# Mutating a minibinder against Glr2425

The target was the Glr2425 protein from the Terrabacteria group, or possibly one domain of it. The site combined its N-terminal segment, an exposed loop, and a strand leading into a helix near the C-terminus.

Target sequence: MTLAVGDIVIARFPEQDPQGHEQEGLRPAVVVGNPEALGKPRFAITVVIPLTSYRSQSWVEASPALYPRLKAGEGLLPQESVALLEQIRALDRSRVVRYLGTLTPRQYKALRSGLKRLLSG

Starting minibinder, 69 residues: MDYSKYINPNWSEEDKAEMRLTIAIKIFFTGTPEQRKDAQEVMDAILAEYPELREGYLRIYERQKAYAQ

Initially, the binder's helix 1 and preceding loop lay along the target loop from Lys71 to Pro78 and reached target Arg106. Binder helix 3 faced the target's N-terminus and the stretch from Tyr99 to Pro105. All structures and binding changes were computed rather than measured, with each outcome reflecting how a prediction model rated the interface.

## 1. T22W and I60Y

The T22W and I60Y pair was predicted to destabilize the complex relative to the starting design. Binder Thr22 had grazed target Leu76, and binder Ile60 had rested on target Thr104. With aromatic rings at both positions, the binder could not be placed reliably, perhaps because there was too little room.

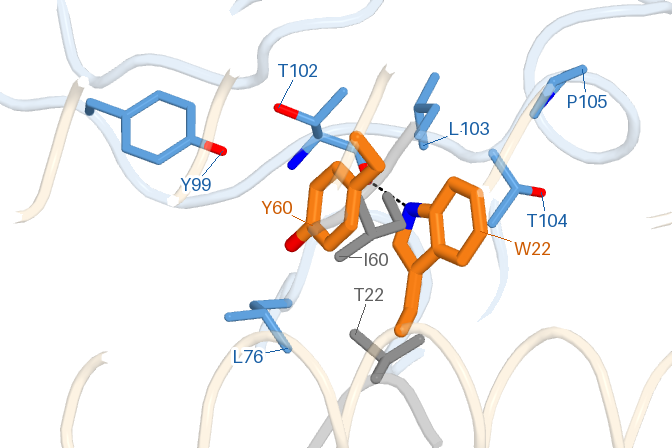
T22W and I60Y near target Leu76 and Thr104, with old side chains gray, new ones orange and target residues blue. Here and below, any dashes link polar atoms that lie close in one sampled model; the discussion ignores those that don't recur across predictions.

## 2. Q64R and Y67Q

Q64R with Y67Q was favored by the calculation and became the running best. Binder Gln64 had hardly reached the target, whereas Arg64 lay against target Tyr99 and hydrogen-bonded to the Leu100 backbone. Binder Gln67 kept the tyrosine's contact with target Tyr99 but traded packing on Met1 for hydrogen bonds to the Thr2 backbone and side chain. Binder Arg63 also gained a hydrogen bond to that threonine. This polar network probably helped, though neither mutation was tested alone.

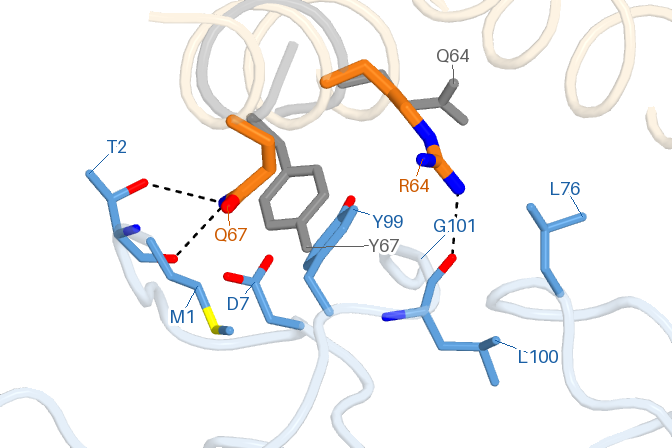
Q64R and Y67Q beside target Met1, Thr2, Tyr99 and Leu100.

## 3. W11D

W11D, in the loop before binder helix 1, was predicted to stabilize the complex and was carried forward. In the running best, the tryptophan had only brushed target Ala72. The aspartate formed a salt bridge with target Lys71, suggesting that a complementary charge was worth more here than a large, loosely engaged ring.

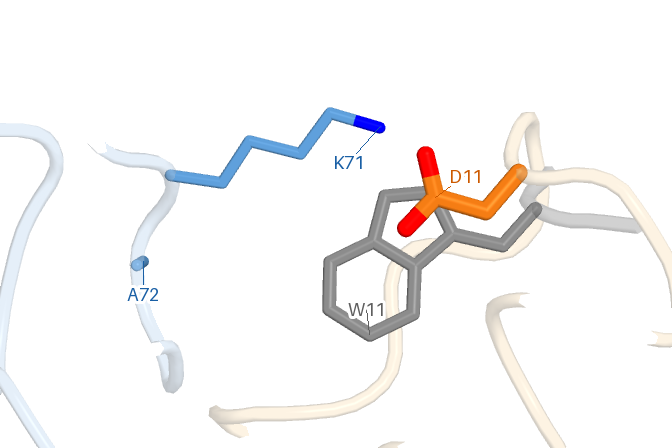
W11D beside target Lys71 and Ala72.

## 4. R63Y

R63Y was strongly disfavored and was dropped. From helix 3, binder Arg63 had formed a salt bridge with target Asp7, hydrogen-bonded to Thr2, and leaned on Ala4 and Thr102. The tyrosine candidate had no dependable binding mode. A rigid, neutral ring presumably could not replace arginine's charge and flexible reach.

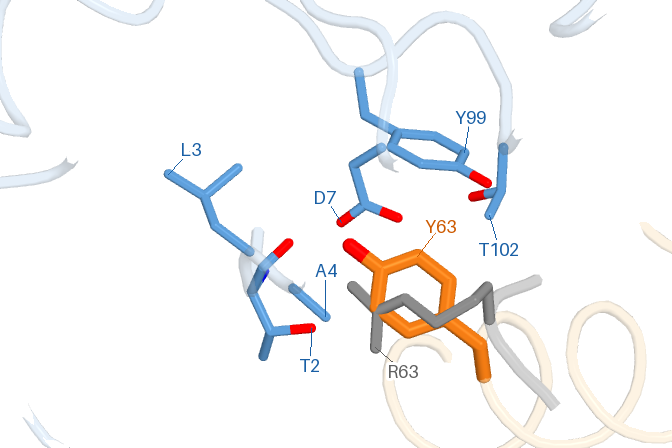
R63Y overlaid on the earlier pose, near target Thr2, Ala4, Asp7 and Thr102.

## 5. E55L and R63Y

Combining E55L with R63Y was predicted to destabilize the complex greatly. Binder Glu55 had touched target Pro105, a plausible partner for leucine, but no trustworthy arrangement emerged. The loss of binder Arg63 probably sufficed to explain the result, and the leucine did not rescue it.

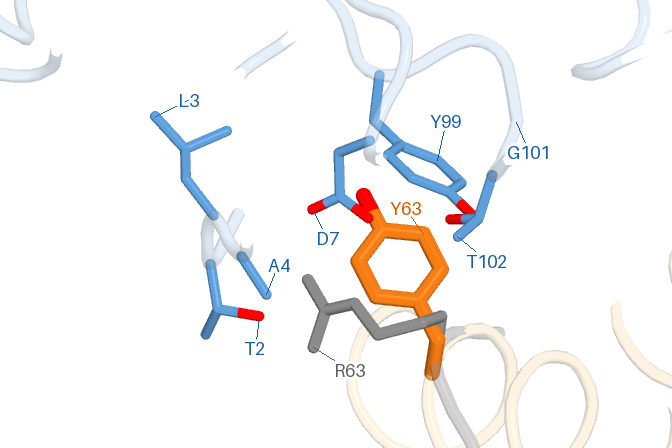
R63Y superimposed on the earlier pose, with target Thr2, Asp7 and Tyr99.

## 6. M19I and G56D

The candidate carrying M19I and G56D was disfavored. Binder Met19 had rested on target Gly73, while Ile19 merely skimmed Ala72. Binder Asp56 pressed against target Thr104 and Pro105, which the glycine had scarcely met. Elsewhere, binder Asp11 and Asp15 lost salt bridges to target Lys71 and Arg106, respectively, and binder Glu18 lost its hydrogen bond to target Gln107. Those losses may have outweighed the added packing.

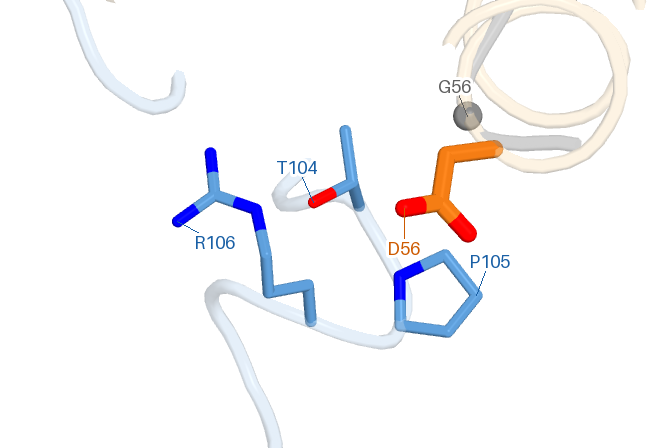
G56D beside target Thr104, Pro105 and Arg106.

## 7. M19I and I60V

Paired with I60V, M19I was predicted to stabilize the complex, and both were kept. This time binder Ile19 settled against target Gly73 and Glu74, while the shorter binder Val60 eased away from target Thr104. Binder Glu18 gained a hydrogen bond to that threonine, and binder Asp11 and Glu14 added packing on target Lys71 and Arg106, although binder Glu55 left target Pro105. The contrast with candidate 6 suggested that the accompanying mutation influenced how helix 1 seated.

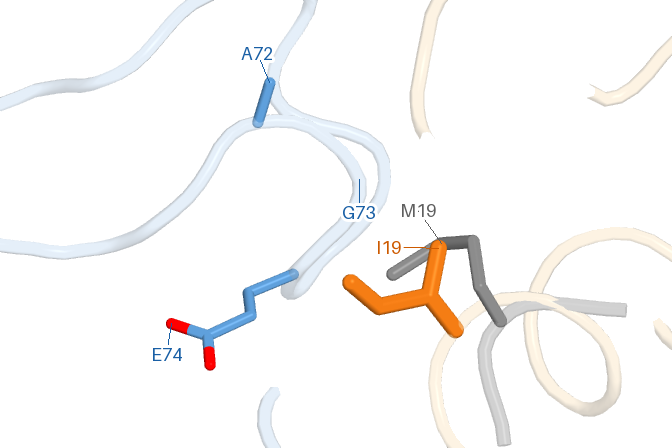
M19I next to target Ala72, Gly73 and Glu74.

## 8. T22Y and R64L

T22Y with R64L was heavily disfavored. Binder Thr22 had been lying against target Leu76, and binder Arg64 against target Tyr99, but this candidate's placement was uncertain. Leucine's side chain could not hydrogen-bond to the target Leu100 backbone, and the tyrosine may have crowded the interface, as suspected for tryptophan in candidate 1.

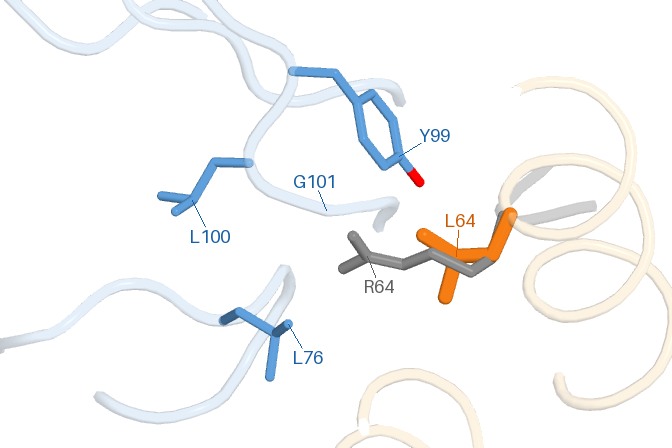
R64L laid onto the earlier pose, near target Leu76, Tyr99 and Leu100.

## 9. I19F and Q67L

Together, I19F and Q67L were predicted to destabilize the complex substantially. Binder Phe19 retained contact with target Gly73 but not Glu74. Binder Leu67 touched target Met1 and Tyr99, much like the original tyrosine, and gave up the hydrogen bonds to Thr2. Binder Tyr6, Asp11 and Glu14 also lost packing, and a new contact between binder Ile23 and target Leu76 apparently could not compensate.

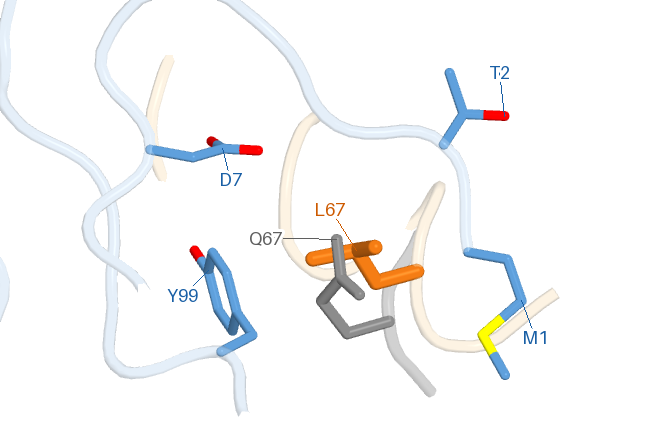
Q67L beside target Met1, Thr2 and Tyr99.

## 10. I23M

I23M left predicted stability essentially unchanged and was not adopted. On binder helix 1, methionine lay against target Leu76, which isoleucine had only grazed. The added hydrophobic contact brought no evident benefit.

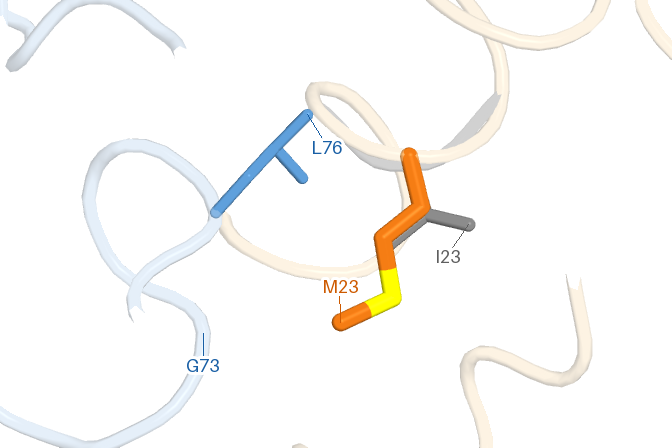
I23M near target Gly73 and Leu76.

## 11. D11Q and R63Q

For D11Q with R63Q, the calculation was strongly unfavorable and gave no reliable docking. Neutral amides replaced the charges that had paired binder Asp11 with target Lys71 and binder Arg63 with target Asp7. Losing salt bridges in separate parts of the site was a likely cause.

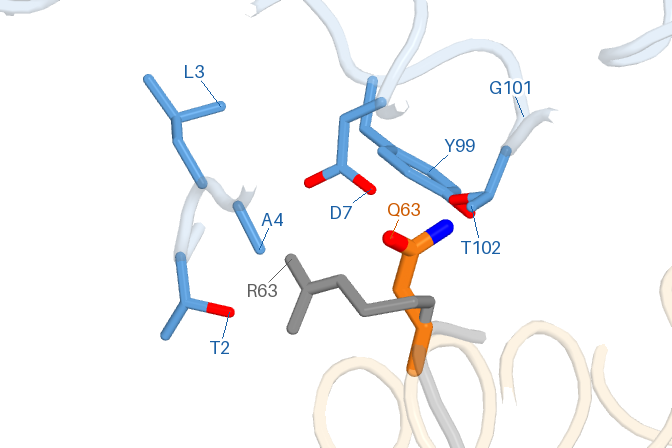
R63Q placed on the earlier pose, near target Thr2, Asp7 and Thr102.

## 12. L53K and Q67E

L53K plus Q67E was predicted to destabilize the complex severely. Binder Leu53 had sat at the edge of target Arg106, and binder Gln67 had hydrogen-bonded to target Thr2. Lysine may have repelled the arginine, while glutamate lacked the amide's hydrogen-bond donor. Without a credible pose, neither explanation could be checked.

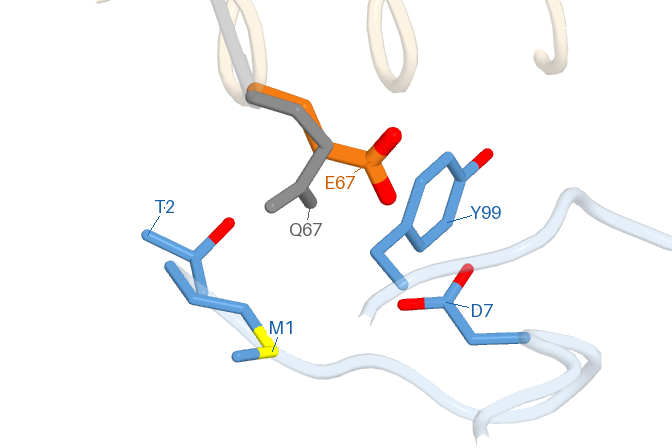
Q67E overlaid on the earlier pose, with target Thr2, Asp7 and Tyr99.

## 13. R59H

R59H was neither favored nor disfavored, so the running best stood. Binder His59 stayed against target Pro105 but lost arginine's hydrogen bond to the Val5 backbone. Binder Tyr6 gained contact with target Leu76 as binder Ile19 lost target Glu74. The backbone bond appeared dispensable in this setting.

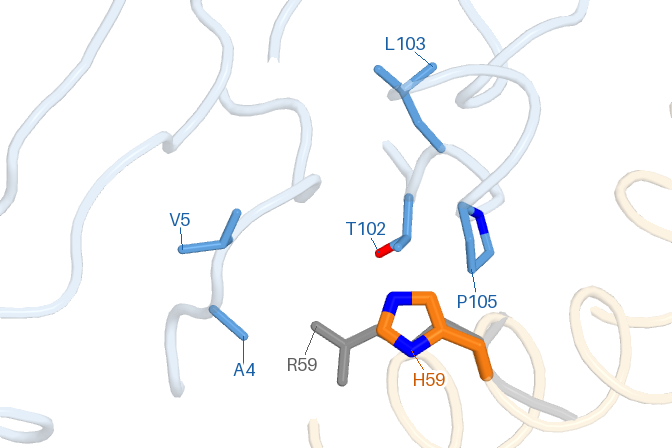
R59H near target Val5 and Pro105.

## 14. K5I and E14W

The K5I and E14W candidate was strongly disfavored, and its position on the target was unresolved. Binder Lys5 had no lasting target partner, whereas binder Glu14 had formed a salt bridge with target Arg106. Removing that acid was the more obvious explanation, though an effect of isoleucine on the binder's loop remained possible.

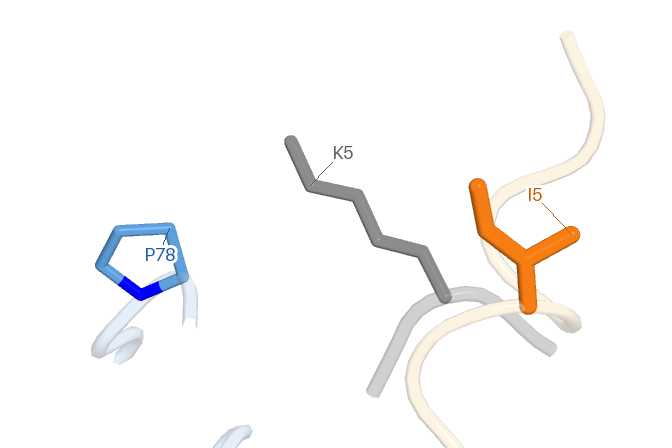
K5I superimposed on the earlier pose, near target Pro78.

## 15. E18Q, I19E and R59Q

E18Q, I19E and R59Q together were predicted to destabilize the complex sharply, leaving no convincing pose. Binder Glu18 had hydrogen-bonded to target Thr104 and Gln107 and made a salt bridge with Arg106, which glutamine could not preserve. Binder Glu19 put an acid where isoleucine had touched target Glu74, possibly causing repulsion. Given candidate 13, losing binder Arg59's bond to target Val5 seemed a less likely cause.

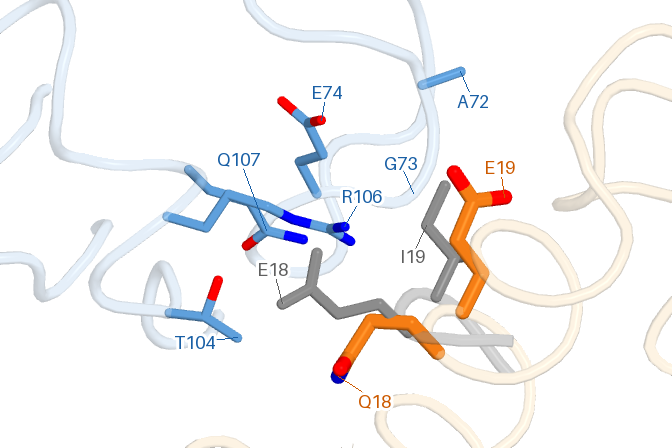
E18Q and I19E with target Glu74, Thr104, Arg106 and Gln107.

## 16. R59A and R63Q

R59A with R63Q was disfavored by a wide margin. Binder Ala59 no longer reached target Val5 or Pro105. Binder Gln63 still bonded to the target Thr2 backbone, but met Asp7 through a hydrogen bond instead of a salt bridge. Binder Glu14, Glu18 and Gln67 also lost polar links to target Arg106, Gln107 and Thr2, respectively. This fitted a need for positive charge at binder position 63, although alanine may have contributed.

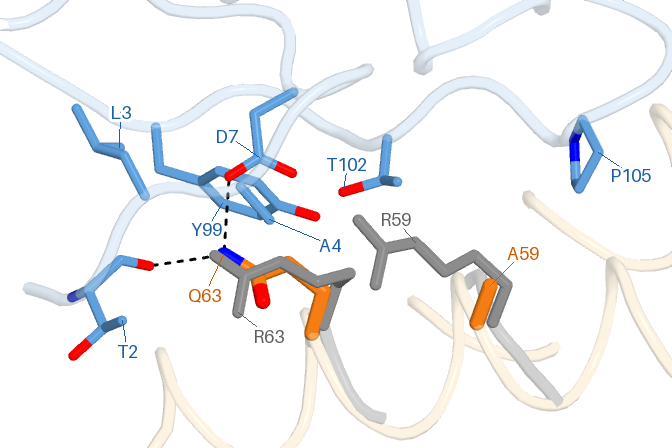
R59A and R63Q near target Thr2, Asp7, Thr102 and Pro105.

## 17. S12P, T22S and Y50F

The combination of S12P, T22S and Y50F was predicted to stabilize the complex and became the running best. Binder Ser22 touched target Leu76 more lightly than threonine had, and binder loop positions 12 and 50 had no persistent target contact before or after. The contacts did not explain the gain, though proline might have stiffened the loop before helix 1.

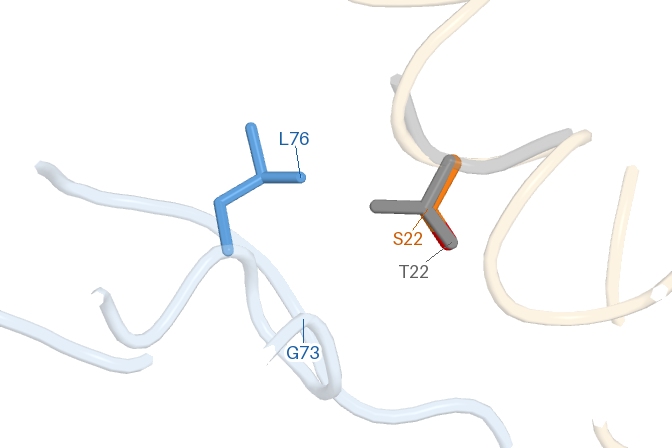
T22S beside target Gly73 and Leu76.

## 18. R64M

R64M made no appreciable difference to the calculation and was not retained. Binder Met64 lay against target Leu76 and Tyr99 without arginine's bond to the Leu100 backbone, and binder Arg63 lost its bond to the target Thr2 side chain. Hydrophobic packing may have offset these losses.

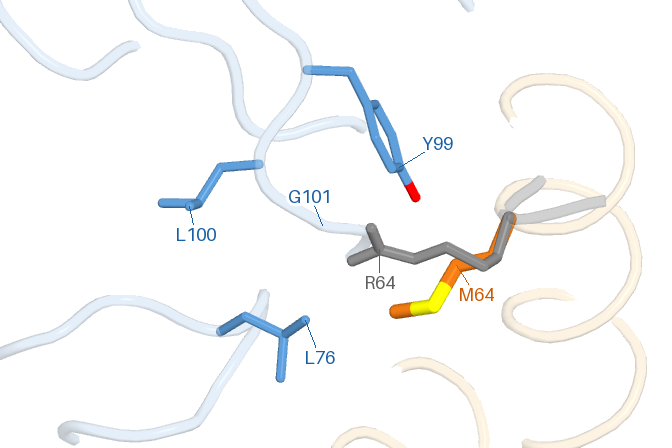
R64M among target Leu76, Tyr99 and Leu100.

## The resulting design and the target's preferences

Candidate 17 was the overall best, carrying W11D, S12P, M19I, T22S, Y50F, I60V, Q64R and Y67Q. The calculation strongly favored it over the start and modelled its interface with confidence.

Final sequence: MDYSKYINPNDPEEDKAEIRLSIAIKIFFTGTPEQRKDAQEVMDAILAEFPELREGYLRVYERRKAQAQ

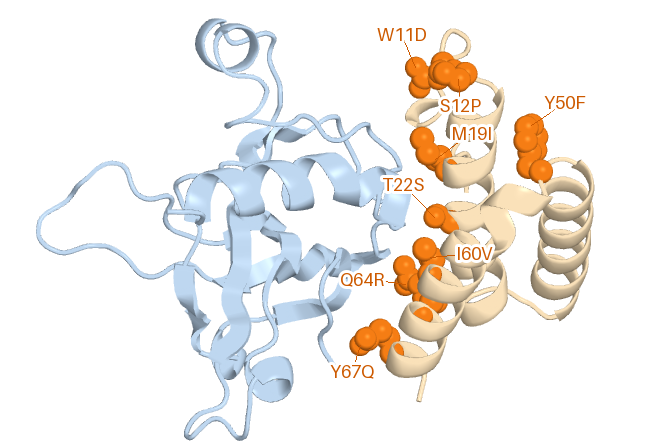
The whole final complex, with the target pale blue, the binder pale orange and side chains that differ from the start as orange spheres.

On binder helix 3, the predictions most clearly favored Arg63, which joined target Asp7, Thr2, Ala4 and Thr102. Every candidate replacing it was strongly disfavored. Binder position 67 appeared to suit a neutral amide that could hydrogen-bond to target Thr2. Binder position 64 accepted a long, flexible arginine or methionine against target Tyr99, and position 59 accepted arginine or histidine.

On binder helix 1 and its preceding loop, the predictions favored acids facing target Lys71 and Arg106. Binder Asp11, Glu14, Asp15 and Glu18 filled that role, though only Asp11 was tested in isolation. Binder Tyr6, Ile19 and Lys26 supplied packing along the target loop, with modest side chains at binder positions 22 and 60.

Judging largely from combined mutations, the predictions favored avoiding aromatic bulk at binder positions 14, 19, 22 and 60, acids at 19, 56 and 67, and any loss of the charges facing target Asp7, Lys71 and Arg106.